Biochemist: The target is a bacterial ubiquitin-like domain-containing protein, with this sequence: MRVVSVEIEDVTGAKRQRADIPDDIPLKRVLTALVTKMKLPAVSPSGSPLNYQLHHKASGRSLSESDTLSNAGIRDGAVLKIHPVVVAG

The starting design is a 64-residue minibinder: EPEYEIVLRQGRELLSIAEEMARRKREAGELTPDVRYRIATVMLIAADMFEESAELEREARRRQ

Predicted structure:
Amino acid sequence: MRVVSVEIEDVTGAKRQRADIPDDIPLKRVLTALVTKMKLPAVSPSGSPLNYQLHHKASGRSLSESDTLSNAGIRDGAVLKIHPVVVAG
Amino acid sequence: EPEYEIVLRQGRELLSIAEEMARRKREAGELTPDVRYRIATVMLIAADMFEESAELEREARRRQ
């Protein structure tokens, strides 16, 4: 219901995008939207499928896809890092 | 209540929130390009939920 304003930083740290995100929806849905918005690749250069994870930059915590920003205590102005994880197989 | 109805209702709520955010910013003279980029994230989430609700409804009907 509430919306928080955060910065999303890519894996290189070179690009940041500001995003307003509902704080009470599962982060899986947030990640799906961010992948589209930031045009992140679906496969690695070797062809392996990629998933993405969010990390809270200040604390270094990895945020669960099933969690919400509210439950994780993420507030306005936070920086979240989005980075790829190779899917096994 | 079927999951696809819940997901659709949540998506419509997010769309309404995004519209209200834009309206408030415009009335304040603050609907800048940066603000529009930020609001777009909410709209993208709503769009994904609309698609998911449609997929869930088709799946539910197949099981009937």
């Amino acid at each position: 219901m509430r919306v928080v304003s955060v910065e999303i930083e890519d894996v290189t740290g070179a690009k940041r995008q500001r995003a307003d995100i509902p704080d009470d929806i599962p982060l899986k849905r947030v990640l799906t939207a961010l992948v589209t918005k930031m045009k992140l690749p679906a496969v690695s250069p070797s062809g392996s499928p990629l998933n993405y994870q969010l990390h809270h930059k200040a604390s270094g915590r990895s945020l669960s896809e099933s969690d919400t920003l509210s439950n994780a205590g993420i507030r306005d102005g936070a920086v979240l890092k989005i980075h790829p994880v190779v899917v096994a197989g | 209540e079927p999951e696809y109805e819940i997901v659709l209702r949540q998506g419509r709520e997010l769309l309404s929130i995004a519209e209200e955010m834009a309206r408030r910013k415009r009335e304040a003279g603050e609907l800048t390009p940066d603000v529009r980029y930020r609001i777009a994230t909410v709209m993208l989430i709503a769009a994904d939920m609309f698609e998911e609700s449609a997929e869930l409804e088709r799946e539910a009907r197949r099981r009937q």

How does it sit on the target?

Structural biologist: All the structures and outcomes here are model predictions, plausible but untested by experiment. The binder's second helix supplies most of the interface. Its Ile45 rests on a hydrophobic patch formed by target Pro22, Ile25, Val30 and Ala33. On either side, binder Arg38 and Glu52 form salt bridges with target Asp20 and Arg29, respectively, while binder Thr41 hydrogen-bonds to target Lys37. From the first helix, Leu14, Ile17 and Met21 cover target Met1, Val3, Asp20 and Pro22.

Biochemist: Does I39V in the binder compromise recognition of the target?

Structural biologist: Yes, predicted recognition is compromised, so the starting design remains the current lead. Ile39, on the second helix, only grazes target Asp20, and valine makes no lasting contact. The backbone hydrogen bond between binder Arg38 and Asp20 also disappears, suggesting that Ile39 helps position its neighbor.

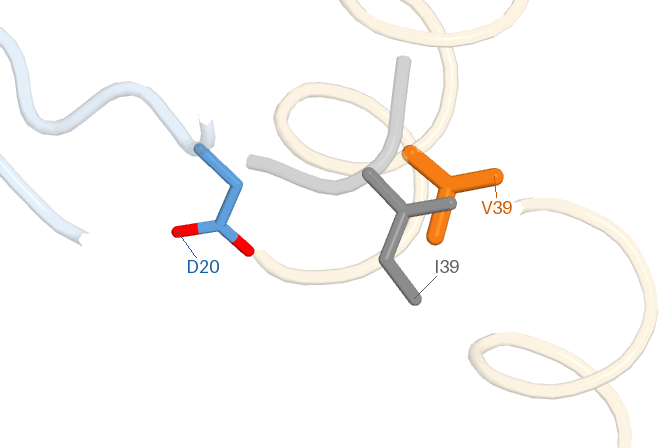
I39V is shown near target Asp20, with the old side chain gray, the new one orange and target residues blue. The close-ups each come from a single predicted structure, whose polar contacts are dashed; only those that persist from model to model count as bonds in the text.

Biochemist: Is binding enhanced by the I45W variant?

Structural biologist: No, predicted binding is greatly diminished. Isoleucine fits against the central hydrophobic patch, whereas the tryptophan variant cannot be placed reliably on the target. The indole is probably too bulky for that space.

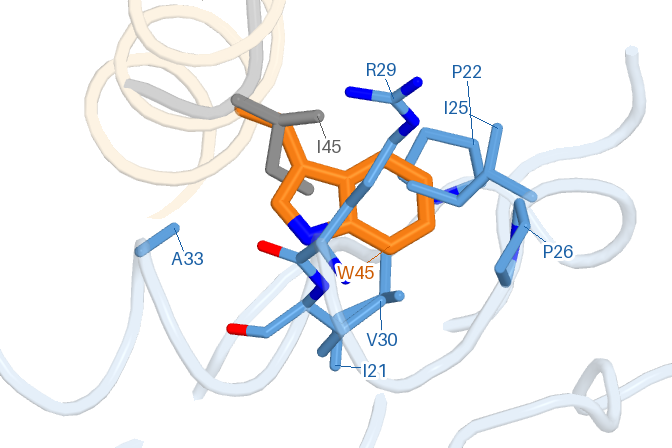
I45W is laid onto the earlier design's pose, near target Pro22, Ile25, Val30 and Ala33.

Biochemist: How would binding shift if the binder took on R38F?

Structural biologist: It is expected to weaken sharply. Arg38 lies along target Arg18, Ala19 and Asp20, pairing with the aspartate's charge. With phenylalanine, no convincing arrangement emerges. A nonpolar ring presumably suits this charged strand poorly.

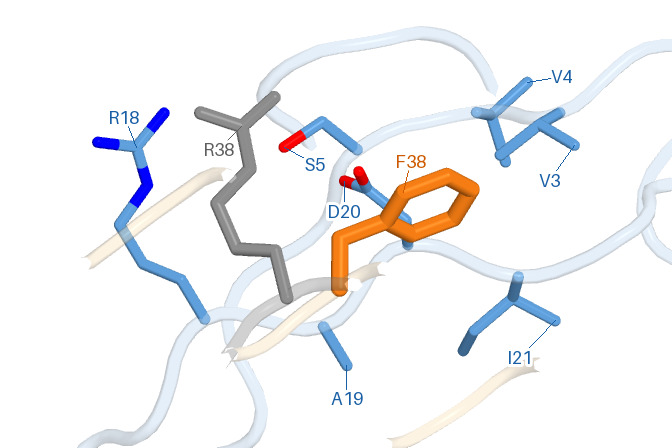
R38F is overlaid on the earlier design's pose, beside target Arg18, Ala19 and Asp20.

Biochemist: Hypothetically, would M21T+V42H make binding worse or better?

Structural biologist: Far worse, by prediction. Binder Met21 contacts target Val3 and Asp20, and binder Val42 contacts Asp20 and Pro22. The variant has no dependable modelled position. Two more polar side chains may spoil this packing, but their effects cannot be separated.

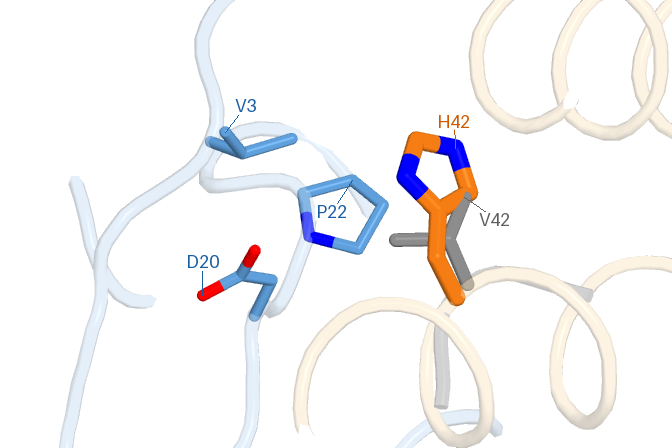
V42H is shown with target Val3, Asp20 and Pro22.

Biochemist: Should R38H be avoided?

Structural biologist: Yes, computed binding drops. Histidine keeps the contact with target Arg18 and the backbone hydrogen bond to Asp20, but gives up the salt bridge and the packing against Ala19 and Asp20. Binder Ile45 also leaves target Ile25. A new salt bridge from binder Asp48 to target Arg29 apparently cannot compensate.

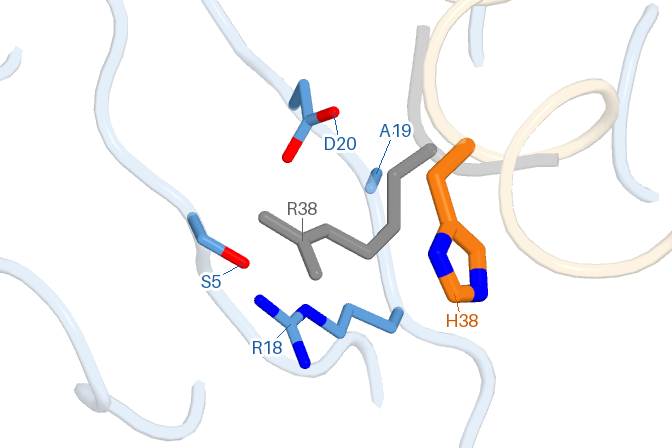
R38H is shown with target Ser5, Arg18, Ala19 and Asp20.

Biochemist: Can you tell me whether V42M makes this a weaker binder?

Structural biologist: Not weaker; it is predicted to be much stronger, and becomes the current lead. Valine touches target Asp20 and Pro22, while methionine keeps Asp20 and reaches Val3. Binder Gln10 and Glu13 now engage target Met1, and binder Tyr37 meets target Gln17. Some contacts go, including the backbone hydrogen bond of binder Arg38. The longer, flexible hydrophobic chain may let both helices settle more favorably.

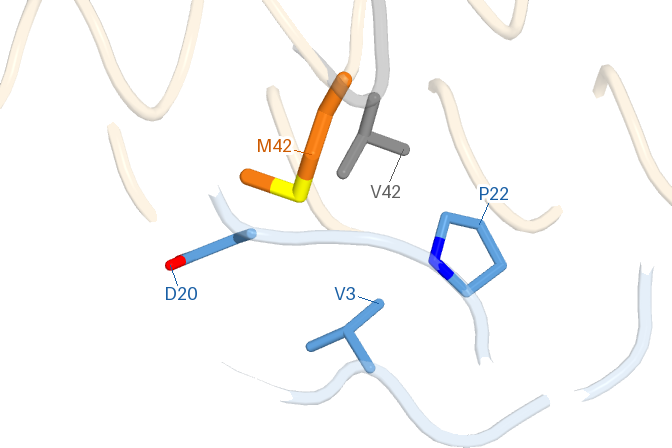
V42M is shown with target Val3, Asp20 and Pro22.

Biochemist: Does adding Y37S compromise recognition?

Structural biologist: No, modelled recognition improves, and Y37S joins V42M in the current lead. Binder Tyr37 leans on target Gln17, whereas serine hydrogen-bonds to target Lys37 through both backbone and side chain. A small polar group seems a better partner for that lysine.

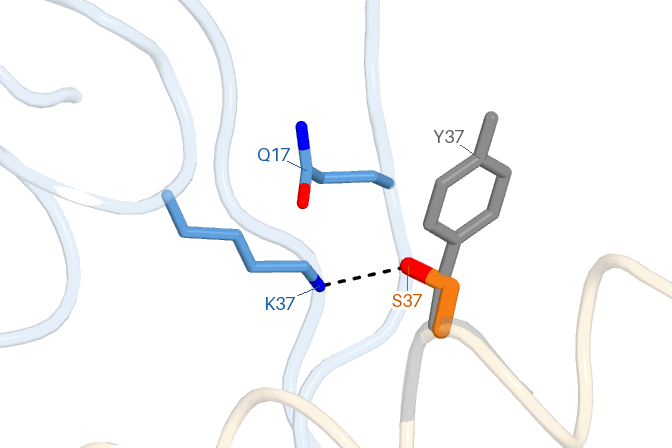
Y37S is shown with target Gln17 and Lys37.

Biochemist: Is binding enhanced by T41N?

Structural biologist: No, it is predicted to fall steeply. Asparagine touches target Ala19 and Lys37 and bonds to the Asp20 backbone, but lacks threonine's hydrogen bond to Lys37. Binder Asp48 and Glu52 also lose contacts with target Arg29. Switching hydrogen-bond partners may pull the helix out of alignment.

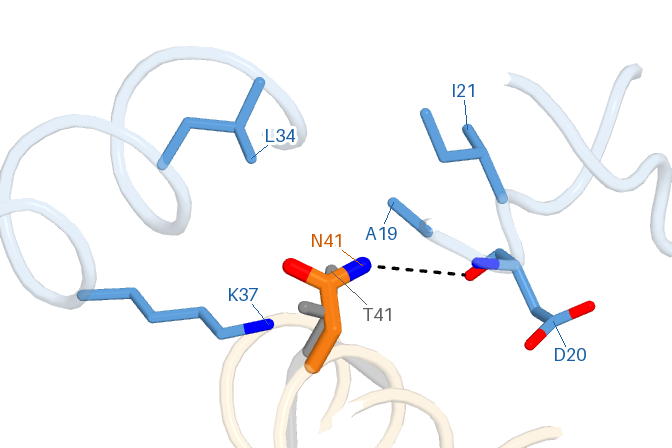
T41N is shown with target Ala19, Asp20 and Lys37.

Biochemist: How would binding shift with D34Q?

Structural biologist: It is not expected to shift appreciably, so the current lead stands. Binder Asp34 has no persistent target contact, and glutamine only brushes target Arg18. The position is probably too peripheral to contribute much.

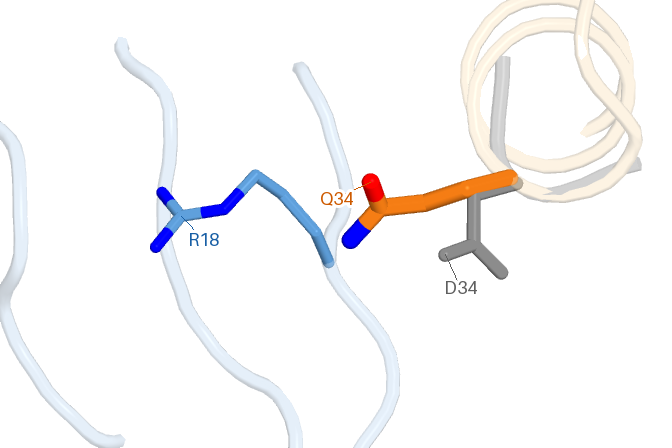
D34Q is shown with target Arg18.

Biochemist: Would L44H make binding worse or better?

Structural biologist: Neither, in the predictions, and Leu44 stays. Both side chains lie against target Ala33 and Lys37, so histidine seems an adequate stand-in. Binder Asp48 and Glu52 lose contacts around target Arg29 and Thr32, without evident cost.

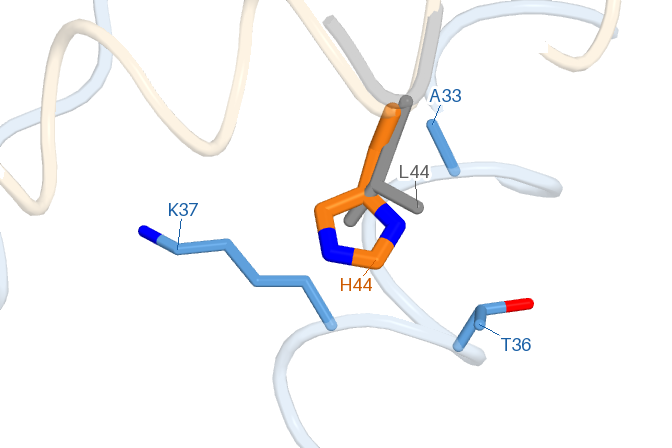
L44H is shown with target Ala33, Thr36 and Lys37.

Biochemist: Should D48V+E52D be avoided?

Structural biologist: No, the pair boosts predicted binding, and both enter the current lead. Beforehand, binder Asp48 forms a salt bridge with target Arg29 and touches Thr32, while binder Glu52 merely rests against Arg29. Afterward, Val48 covers target Arg29, Thr32 and Ala33, and Asp52 takes over the salt bridge. Binder Val7 also reaches Arg29. The benefit may come from adding nonpolar packing while preserving a charge pair, though neither replacement can be credited alone.

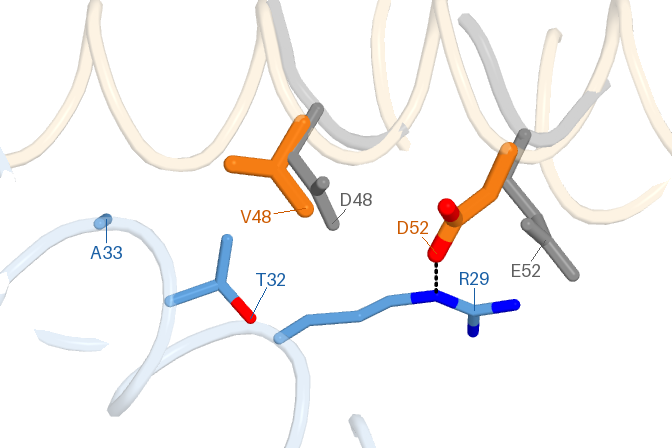
D48V+E52D is shown with target Arg29, Thr32 and Ala33.

Biochemist: I wonder whether M49R makes this a weaker binder.

Structural biologist: Not weaker, just equivalent by prediction, so Met49 stays. Arginine preserves methionine's contact with target Ile25 and adds Arg29, but brings two positive charges together. Binder Gln10 gains contacts while binder Ile45 loses some, and these effects may cancel.

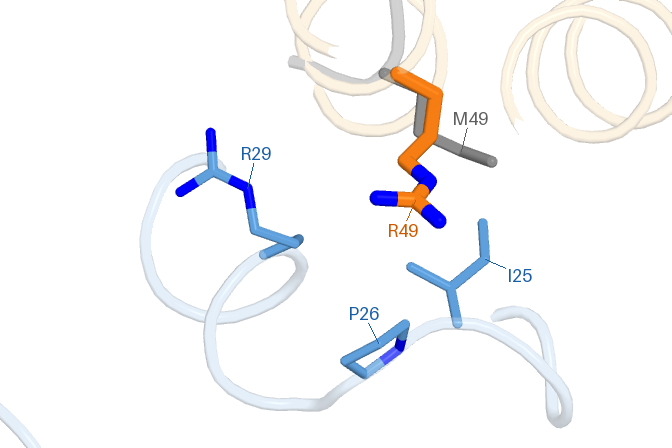
M49R is shown with target Ile25, Pro26 and Arg29.

Biochemist: Does L44Q compromise recognition?

Structural biologist: No, computed recognition is essentially unaffected, and the current lead is unchanged. Leucine here contacts target Lys37, while glutamine lies against Ala33 and Thr36 on the same target helix. Together with the histidine variant, this suggests that the position accepts polar side chains.

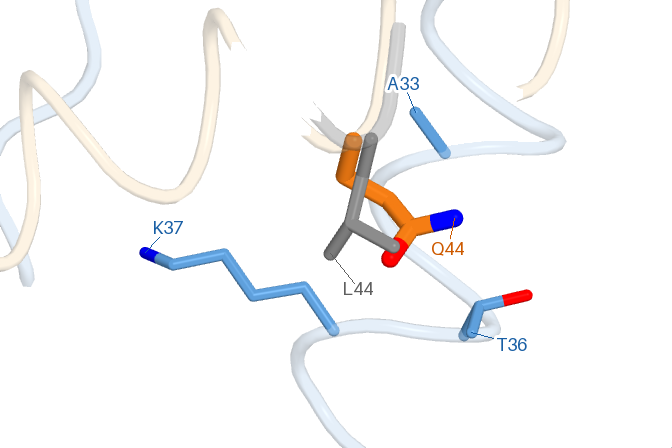
L44Q is shown with target Ala33, Thr36 and Lys37.

Biochemist: Is binding enhanced by the S37N variant?

Structural biologist: No, predicted binding is essentially unaltered, and Ser37 is retained. Asparagine loses serine's backbone bond to target Lys37, but its side chain hydrogen-bonds to both that lysine and target Gln17. Either small polar residue appears to serve.

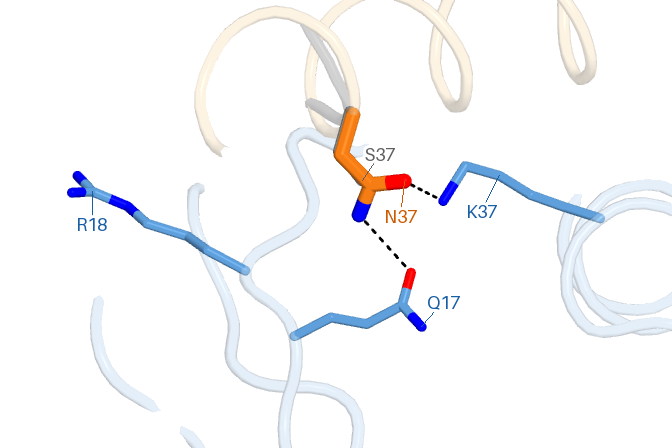
S37N is shown with target Gln17, Arg18 and Lys37.

Biochemist: How would binding shift if the binder took on R38K+V48Q?

Structural biologist: It is predicted to weaken greatly. Lysine retains arginine's contacts with target Arg18 and Asp20, including the salt bridge. Glutamine keeps valine's contacts with target Arg29 and Thr32 but loses Ala33. Such modest differences do not explain so large a drop, and neither replacement can be singled out.

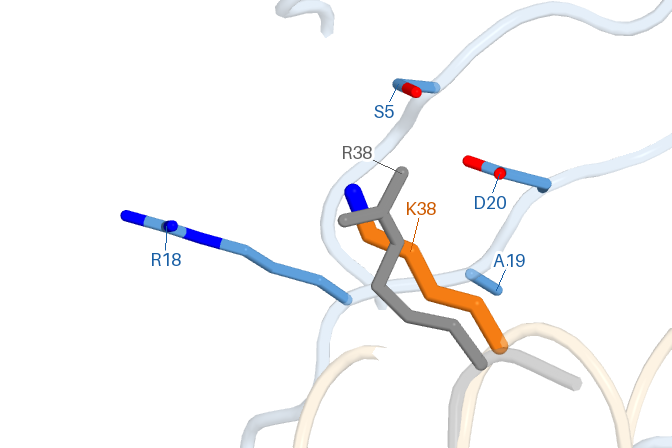
R38K is shown with target Ser5, Arg18, Ala19 and Asp20.

Biochemist: Hypothetically, would D52Y make binding worse or better?

Structural biologist: Neither better nor worse, as modelled, so Asp52 stays. Tyrosine exchanges the salt bridge to target Arg29 for a hydrogen bond and packing with the same residue, while binder Val7 loses touch with it. The two ways of holding the arginine seem comparable.

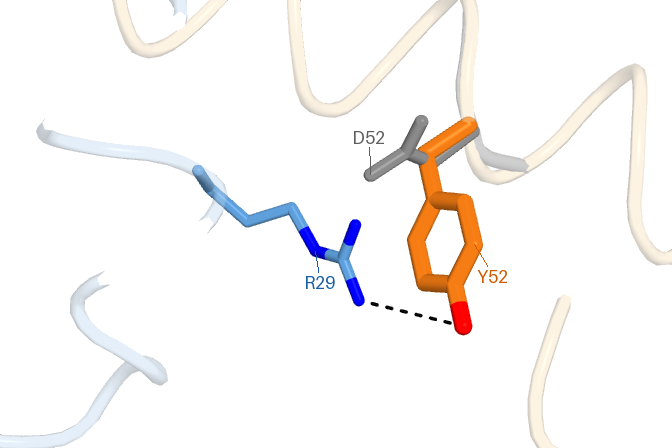
D52Y is shown with target Arg29.

Biochemist: Should I45F be avoided?

Structural biologist: Yes, predicted binding drops heavily. In the current lead, Ile45 contacts target Ile21, Val30 and Ala33. Phenylalanine adds target Pro22 and Leu34, but binder Ser37 loses its backbone bond to target Lys37. As with tryptophan, the ring may crowd the patch, so touching more residues need not mean fitting better.

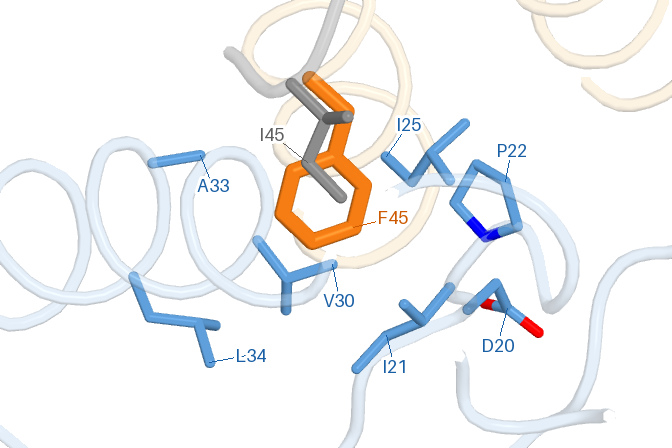
I45F is shown with target Ile21, Pro22, Val30, Ala33 and Leu34.

Biochemist: Could you tell me if M42N makes this a weaker binder?

Structural biologist: Yes, weaker by prediction, and Met42 is kept. Methionine sits against target Asp20, which asparagine scarcely reaches. Binder Ile17 also loses target Val3, and binder Ile45 loses target Ile21. The shorter, polar side chain probably leaves the surrounding packing less supported.

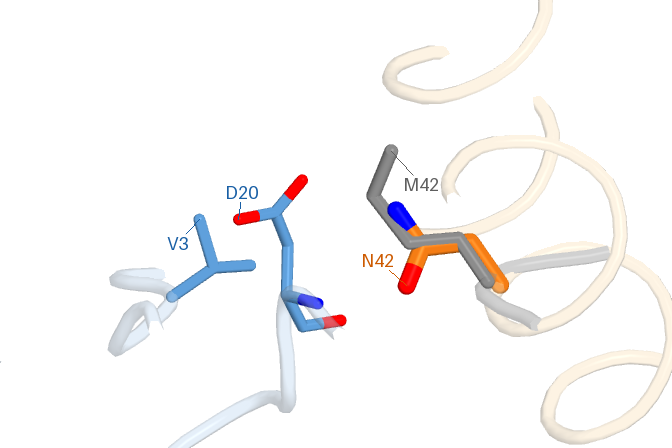
M42N is shown with target Val3 and Asp20.

Biochemist: Which design comes out best overall?

Structural biologist: The one carrying Y37S+V42M+D48V+E52D. Its interface is confidently modelled, and its predicted binding is far better than that of the starting design. Its sequence is: EPEYEIVLRQGRELLSIAEEMARRKREAGELTPDVRSRIATMMLIAAVMFEDSAELEREARRRQ

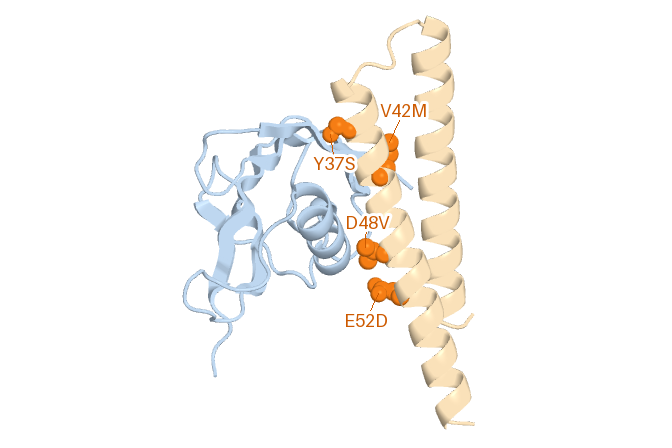
The whole final complex is shown with the target pale blue, the binder pale orange and the side chains that differ from the start as orange spheres.

Biochemist: What does this target want from a binder?

Structural biologist: The predictions favor a helix with a closely fitted hydrophobic center and polar contacts on either side. In that center, binder position 45 prefers isoleucine against target Ile21, Val30 and Ala33, and position 42 prefers the long, flexible methionine to valine or asparagine. The first helix adds packing around target Met1, Val3 and Pro22.

On one side, the favored binder residues are Arg38, paired with target Asp20, and Thr41, bonded to target Lys37, with serine or asparagine at binder position 37 engaging the same lysine. On the other, Val48 and Asp52 are favored as a pair against the target helix bearing Arg29, and tyrosine serves about equally at 52. Binder positions 34, 44 and 49 tolerate the polar or charged replacements tried.

The predictions argue against aromatic bulk at binder position 45, phenylalanine or histidine at 38, asparagine at 41 or 42, and shortening Ile39 to valine. They also disfavor M21T+V42H and R38K+V48Q as combinations, without showing which member of each pair is responsible.